Biochemist: The target is the viral A-type inclusion protein from a Flavobacteriaceae bacterium.

Its sequence is: MRILLLFVALSAALSCQQNPKDSEKYAQMERILAVHDEVMPEMGTISGLIGQLEPRFMADSTLVEFGSSVEDLKQANGAMMQWMMDFSEDFSTDEIMGKTQIDEAKQSLLDRYEDSANRLKNQMLGAIDKAQELTKGE

The starting minibinder is: DEEERIVRNIIRPLTLIEFKAAVKRIFRDNPDLSEDEQERLIQEAFDRIQEVVEEIRAAARRAQQ

Structural biologist: Every structure and binding outcome here comes from computation rather than experiment.

Biochemist: The starting design is our template for R12E with K24D. On the binder's first helix, Arg12 forms salt bridges with target Glu30 and Asp37 and rests against Leu33, while binder Lys24 pairs with target Glu89. How would you describe the impact on binding?

Structural biologist: Strongly negative, by prediction, with no reliable pose for the mutant. Both substitutions put an acid opposite acidic target residues, probably turning attraction into repulsion.

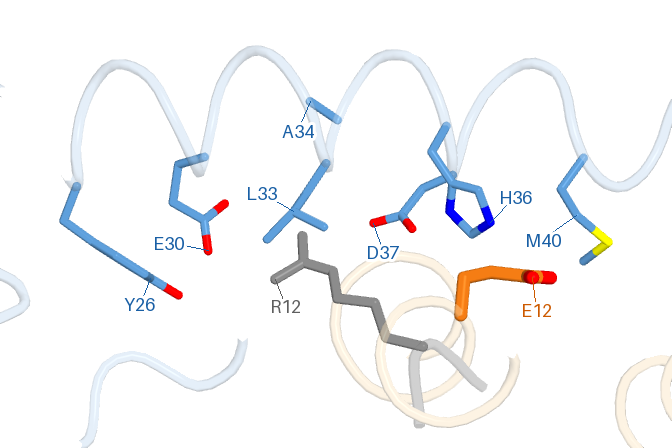
R12E laid onto the template's pose, with the old side chain gray, the new one orange, and target residues including Glu30 and Asp37 blue. Dashes in these pictures mark polar contacts in a single prediction; a bond that most other predictions lack is treated as absent in the text.

Biochemist: Next come F19Y and V52A. Binder Phe19 lies against target Met81, Met84 and Met85, while Val52, on the binder's second helix, has no lasting target contact. Does this mutant bind better or worse than the template?

Structural biologist: Better, the predictions say, so it becomes the template. Tyr19 keeps target Met81 and Met84 but not Met85, and Ala52 stays off the interface. An aromatic ring still suits the flexible methionines, but the contacts don't explain the gain.

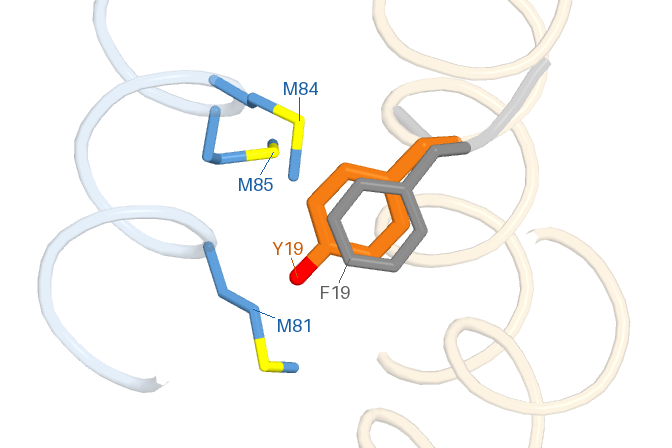
F19Y beside target Met81, Met84 and Met85.

Biochemist: R12L replaces the arginine bridging target Glu30 and Asp37, and F46Y alters a second-helix ring nestled against target Met43, Met81 and Met84. Is the pair harmful or helpful?

Structural biologist: Very harmful in the model, which finds no convincing complex. Leucine cannot form salt bridges, and tyrosine's hydroxyl may be costly to bury among methionines. Either could be responsible.

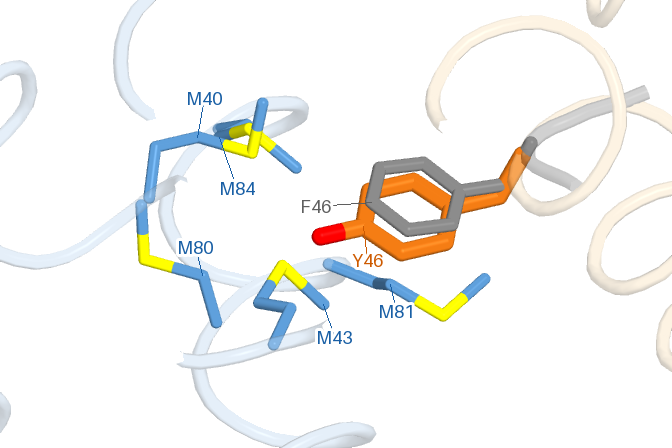
F46Y laid onto the template's pose, near target Met43, Met81 and Met84.

Biochemist: If the binder carried R12H and F46L, facing those same acids and methionines respectively, would binding get stronger?

Structural biologist: No, it is predicted to weaken greatly, and the binder's placement becomes uncertain. Histidine is shorter than arginine and mostly uncharged, so it probably cannot hold both acids. This pair alone can't tell us what Leu46 contributes.

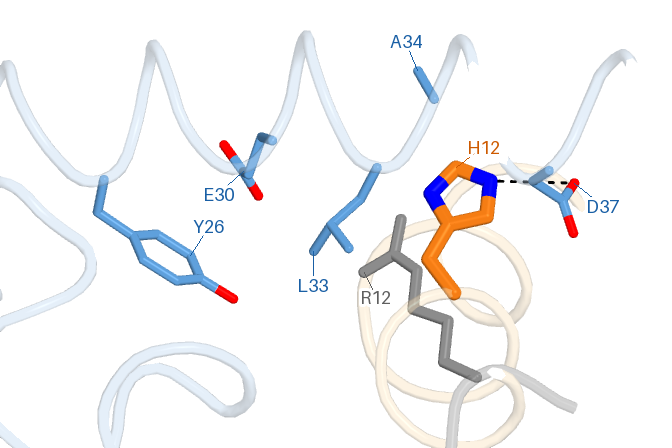
R12H near target Glu30, Leu33 and Asp37.

Biochemist: Take L16V with Q50N. Binder Leu16 sits among target His36, Met84 and Phe87, with a backbone hydrogen bond to Ser88. Binder Gln50 only grazes target Met40, Met43 and Gly44. Is this a stronger binder or a weaker one?

Structural biologist: A much weaker one by prediction, without a dependable pose. Valine has less reach than leucine and is less comfortable in a helix, so it may leave that hydrophobic site underfilled, though Asn50 could contribute.

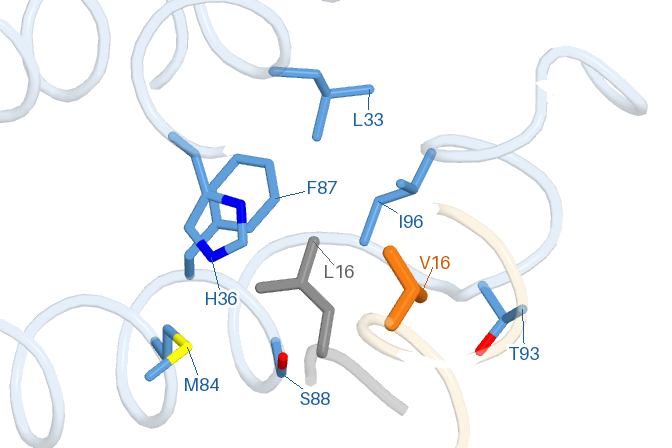
L16V near target His36, Met84 and Phe87.

Biochemist: Y19L replaces the ring against target Met81 and Met84, and R57A trims an arginine that brushes target Asp37 and Pro41. Is binding preserved?

Structural biologist: No, computed binding falls steeply, and no clear arrangement emerges. Leucine may lack the broad face those methionines rest on, and losing the arginine may reduce attraction to the acidic surface.

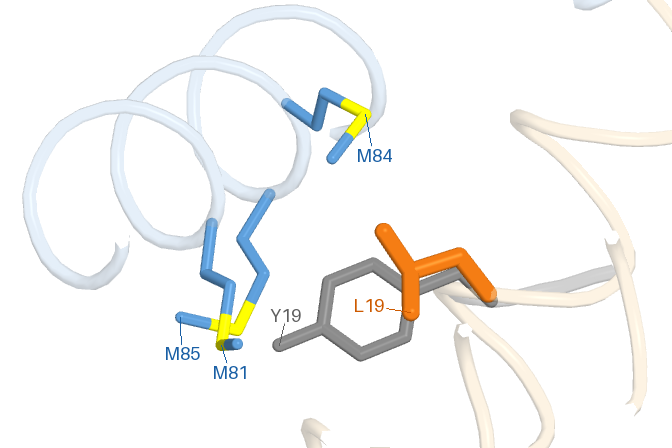
Y19L beside target Met81, Met84 and Met85.

Biochemist: What impact do you expect from L16A with R57K? The leucine contacts target His36, Met84 and Phe87, and the arginine skims target Asp37 and Pro41.

Structural biologist: A large negative one, with no trustworthy complex predicted. Lysine keeps the positive charge, so I suspect the hydrophobic surface lost with alanine, although the two aren't separated.

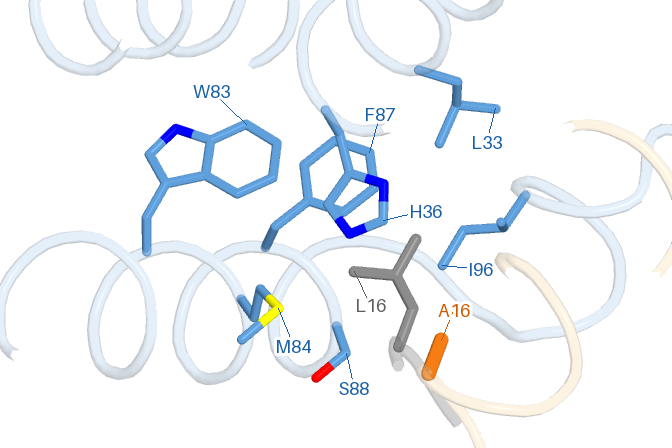
L16A laid onto the template's pose, near target His36, Met84 and Phe87.

Biochemist: Now Y19M and K20M. Binder Tyr19 touches target Met81 and Met84. Binder Lys20 lies along target Met85, Ser88 and Glu89, hydrogen bonding to the Ser88 backbone. Is binding better or worse?

Structural biologist: Worse, as modelled, and the binder shifts. Met19 now meets target Met40, and Met20 meets target Met84, Phe87 and Ser88. Contacts appear with target Lys21, Ala34 and Ile96, but binder Arg12 loses its salt bridge to Glu30, binder Thr15 its hydrogen bond to His36, and binder Val7 its contact with Asp37. The new packing apparently doesn't repay those losses.

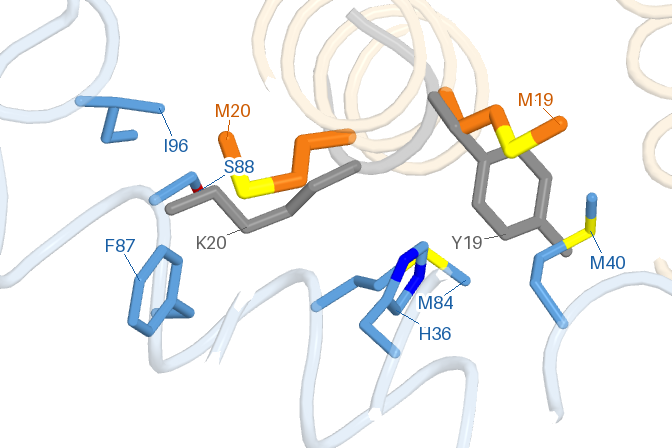
K20M and Y19M, with the old binder laid onto the new pose, near target Met40, Met84, Phe87 and Ser88.

Biochemist: Are T15V and L16Y harmful or helpful together? Binder Thr15 hydrogen bonds to target His36 and touches Met40, beside the leucine's site at target Met84 and Phe87.

Structural biologist: Severely harmful, according to the prediction, which cannot place the binder reliably. Valine lacks threonine's hydrogen-bonding hydroxyl, and tyrosine may be too bulky for the leucine's site.

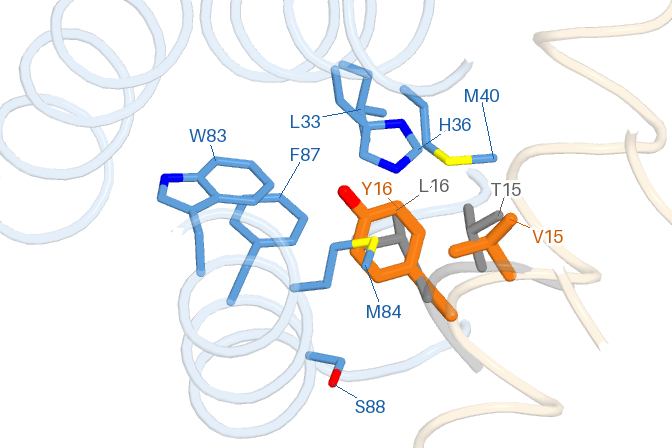
L16Y and T15V laid onto the template's pose, near target His36, Met40 and Phe87.

Biochemist: Would T15H with V53F strengthen binding? Both original residues touch target Met40, and the threonine also bonds to target His36.

Structural biologist: No, expect it to weaken sharply, with no well-defined pose. Two larger rings may crowd target Met40, and histidine is unlikely to reproduce threonine's hydrogen-bond geometry.

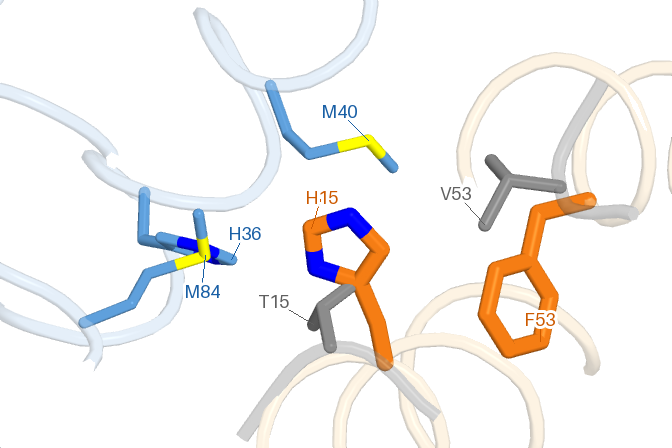
T15H and V53F near target His36, Met40 and Met84.

Biochemist: Consider I11V with V53I. Binder Ile11 makes no consistent contact, and binder Val53 leans on target Met40. Is the mutant stronger or weaker than the template?

Structural biologist: Stronger, by prediction, and both substitutions carry forward. Val11 and Ile53 each touch target Met40 only lightly, while binder Tyr19 regains target Met85. These small hydrophobic changes may let the helices settle more favorably, but neither can take sole credit.

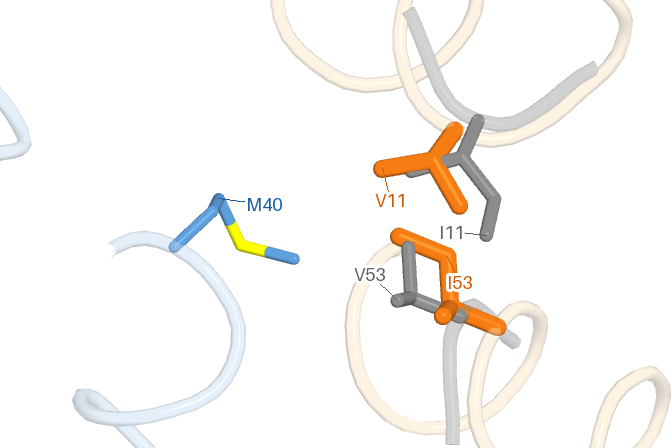
V53I and I11V around target Met40.

Biochemist: Does binding survive L16A with F46Y in this template? Binder Leu16 still meets target His36, Met84 and Phe87, and binder Phe46 meets target Met43, Met81 and Met84.

Structural biologist: No, predicted binding is greatly reduced, and the pose is unresolved. Shrinking one side chain and making the other more polar could undermine the packing around target Met84.

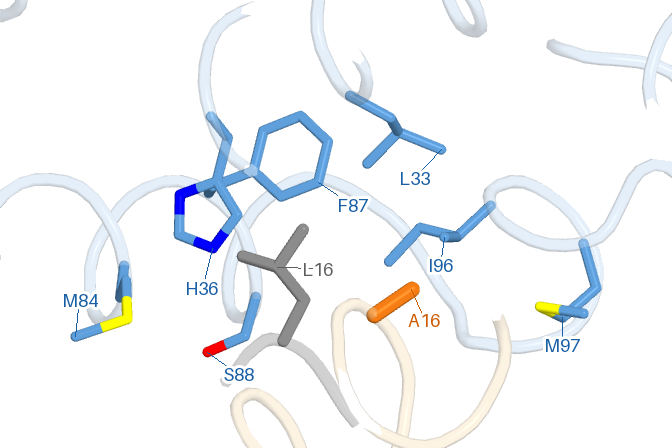
L16A near target His36, Met84 and Phe87.

Biochemist: P13G removes a proline touching target Met97, and L16E replaces the leucine against target His36, Met84 and Phe87. How would you describe their effect?

Structural biologist: Heavily negative in the computation, with no credible binding geometry. Burying glutamate's charge in a largely hydrophobic site is probably costly, and glycine may loosen the first helix.

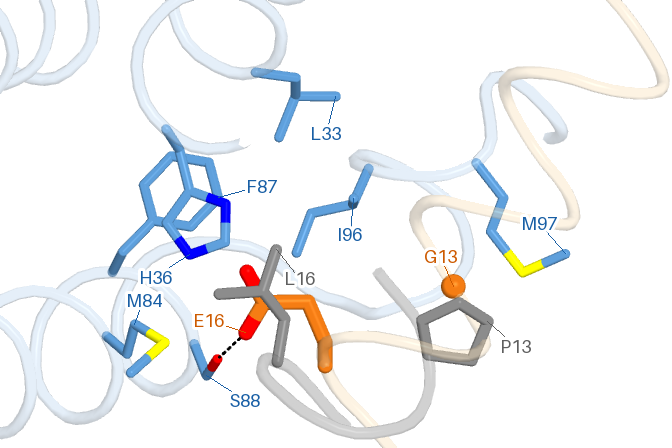
L16E and P13G near target His36, Met84, Phe87 and Met97.

Biochemist: Tell me whether V11F with R12E binds better or worse. The valine just reaches target Met40, and the arginine pairs with target Glu30 and Asp37.

Structural biologist: Far worse, the model suggests, and it offers no dependable contacts. Charge reversal again accompanies a large loss, now with binder Lys24 intact. That supports repulsion as a cause, although the bulky Phe11 may also interfere.

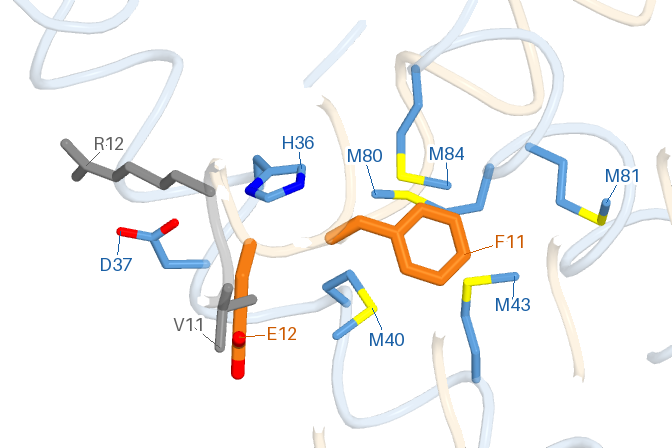
R12E and V11F laid onto the template's pose, near target His36, Asp37 and Met40.

Biochemist: Does F46V with Q50R harm or help? The phenylalanine lies against target Met43, Met81 and Met84, and the glutamine lightly contacts target Met43 and Gly44.

Structural biologist: It is predicted to do substantial harm, leaving the complex ill-defined. Valine may be too short to reach the methionines, while arginine adds bulk and charge beside them.

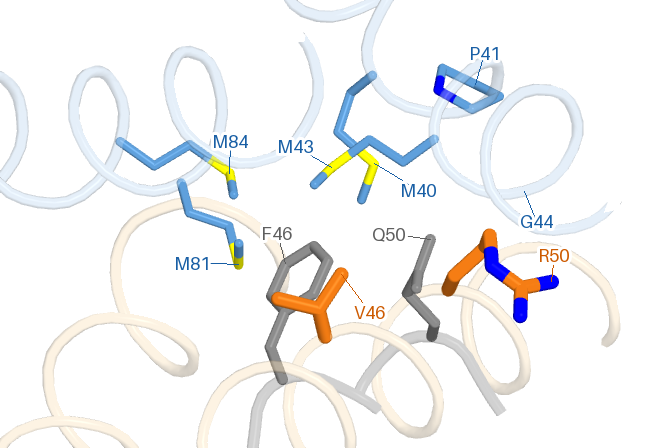
F46V and Q50R near target Met43, Gly44, Met81 and Met84.

Biochemist: Suppose the binder carries P13Y and F46L, changing the proline on target Met97 and that same ring among the methionines. Would binding get stronger?

Structural biologist: Yes, predicted binding strengthens, and this becomes the template. Tyr13 keeps target Met97, which binder Asn9 now touches too. Leu46 holds target Met43 and Met81 but not Met84. Binder Val7 and Gln43 lose target Asp37 and Met81 respectively, and binder Arg8 loses a salt bridge to target Glu30.

Replacing proline may regularize the helix while offering Met97 an aromatic face, though neither substitution is isolated. Leucine evidently can serve at position 46, which points toward histidine as the problem in the earlier R12H and F46L mutant.

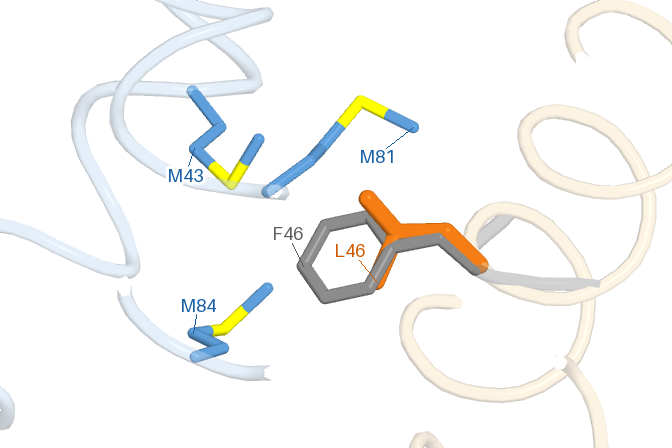
F46L, with the old binder laid onto the new pose, near target Met43, Met81 and Met84.

Biochemist: Next are K20P and A21D. Binder Lys20 contacts target Met85, Ser88 and Glu89 and bonds to the Ser88 backbone, while binder Ala21 has no regular partner. Stronger or weaker?

Structural biologist: Neither; computed binding is about equal, and the template stays. Pro20 retains target Met85 and Ser88, and Asp21 makes no lasting contact. Binder Leu16 gains target Ile96 but loses its backbone bond to Ser88, and binder Tyr19 loses target Met85. Proline usually strains a helix, so the tolerance is surprising; perhaps the new packing compensates.

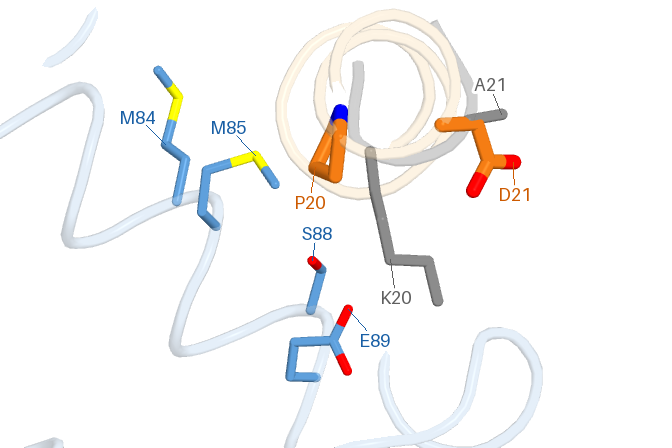
K20P and A21D near target Met85, Ser88 and Glu89.

Biochemist: Is binding preserved with N9I and L16N? Binder Asn9 touches target Met97, and binder Leu16 occupies its site between target His36, Met84 and Phe87.

Structural biologist: No, it is predicted to drop drastically, with no secure placement. Asparagine is near leucine in size but polar, so the site probably needs hydrophobic character as well as volume. Ile9 may share the blame.

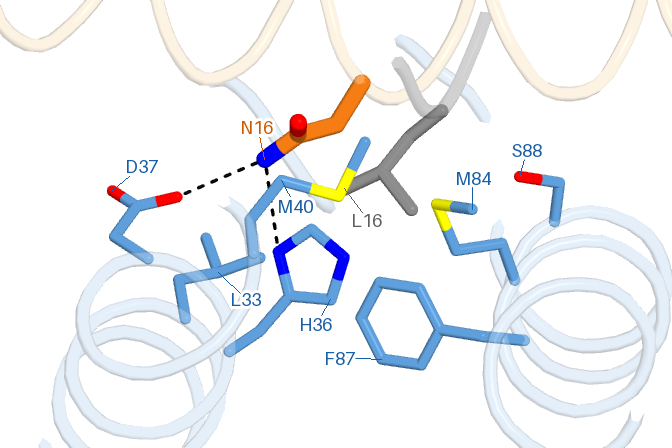
L16N near target His36, Met84 and Phe87.

Biochemist: What is the impact of F27L with D32G? Neither binder Phe27, in the first helix, nor Asp32, in the loop, consistently touches the target.

Structural biologist: Negligible, by prediction, so the template is unchanged. The new residues also stay off the interface, which probably explains it.

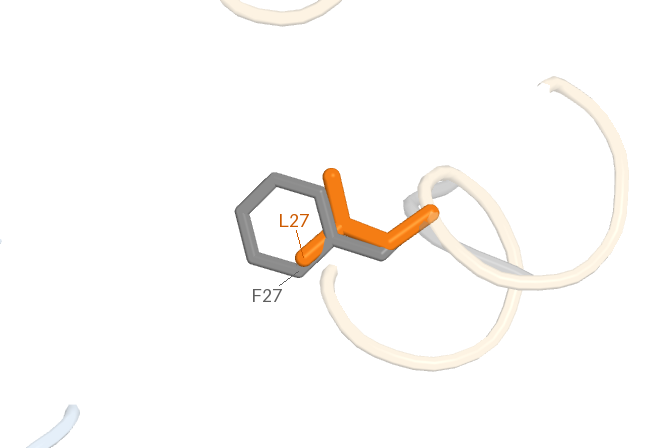
F27L, with no target residue close enough to be drawn.

Biochemist: Which design is best overall?

Structural biologist: The one carrying I11V, P13Y, F19Y, F46L, V52A and V53I, which is predicted to bind far better than the start.

Its sequence is: DEEERIVRNIVRYLTLIEYKAAVKRIFRDNPDLSEDEQERLIQEALDRIQEAIEEIRAAARRAQQ

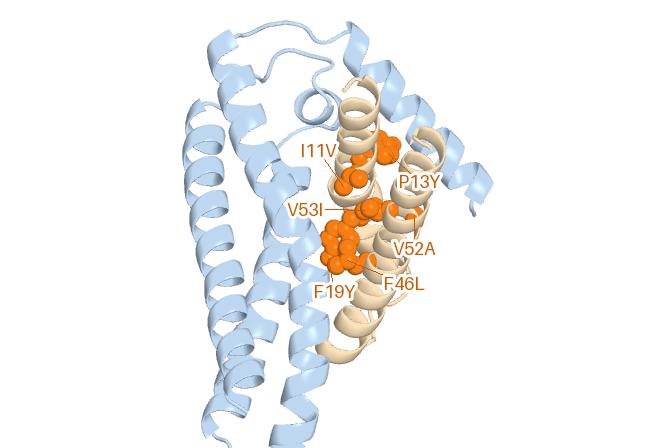
The final complex, with the target pale blue, the binder pale orange, and side chains that differ from the start as orange spheres.

Biochemist: What does this target want from a binder?

Structural biologist: The predictions favor hydrophobic packing on its methionine-rich surface, flanked by positive charges. Because substitutions come in pairs, each position's preference is an inference.

At the center, they favor binder Leu16 against target His36, Met84 and Phe87, with binder Thr15 hydrogen bonding to His36. They favor an aromatic residue at binder position 19, against target Met84 and Met85, and leucine or phenylalanine at position 46, against target Met43 and Met81. Binder Tyr13 suits target Met97, and modest aliphatic side chains suit binder positions 11 and 53. On the flanks, binder Arg12 pairs with target Glu30 and Asp37, and binder Lys24 with target Glu89, though the case for the lysine is thinner. Binder positions 20, 21, 27 and 32 look more forgiving.

The predictions argue against replacing binder Arg12 or Thr15, making position 16 smaller, bulkier or polar, removing the ring at 19, putting valine or tyrosine at 46, or placing phenylalanine at 11 or 53.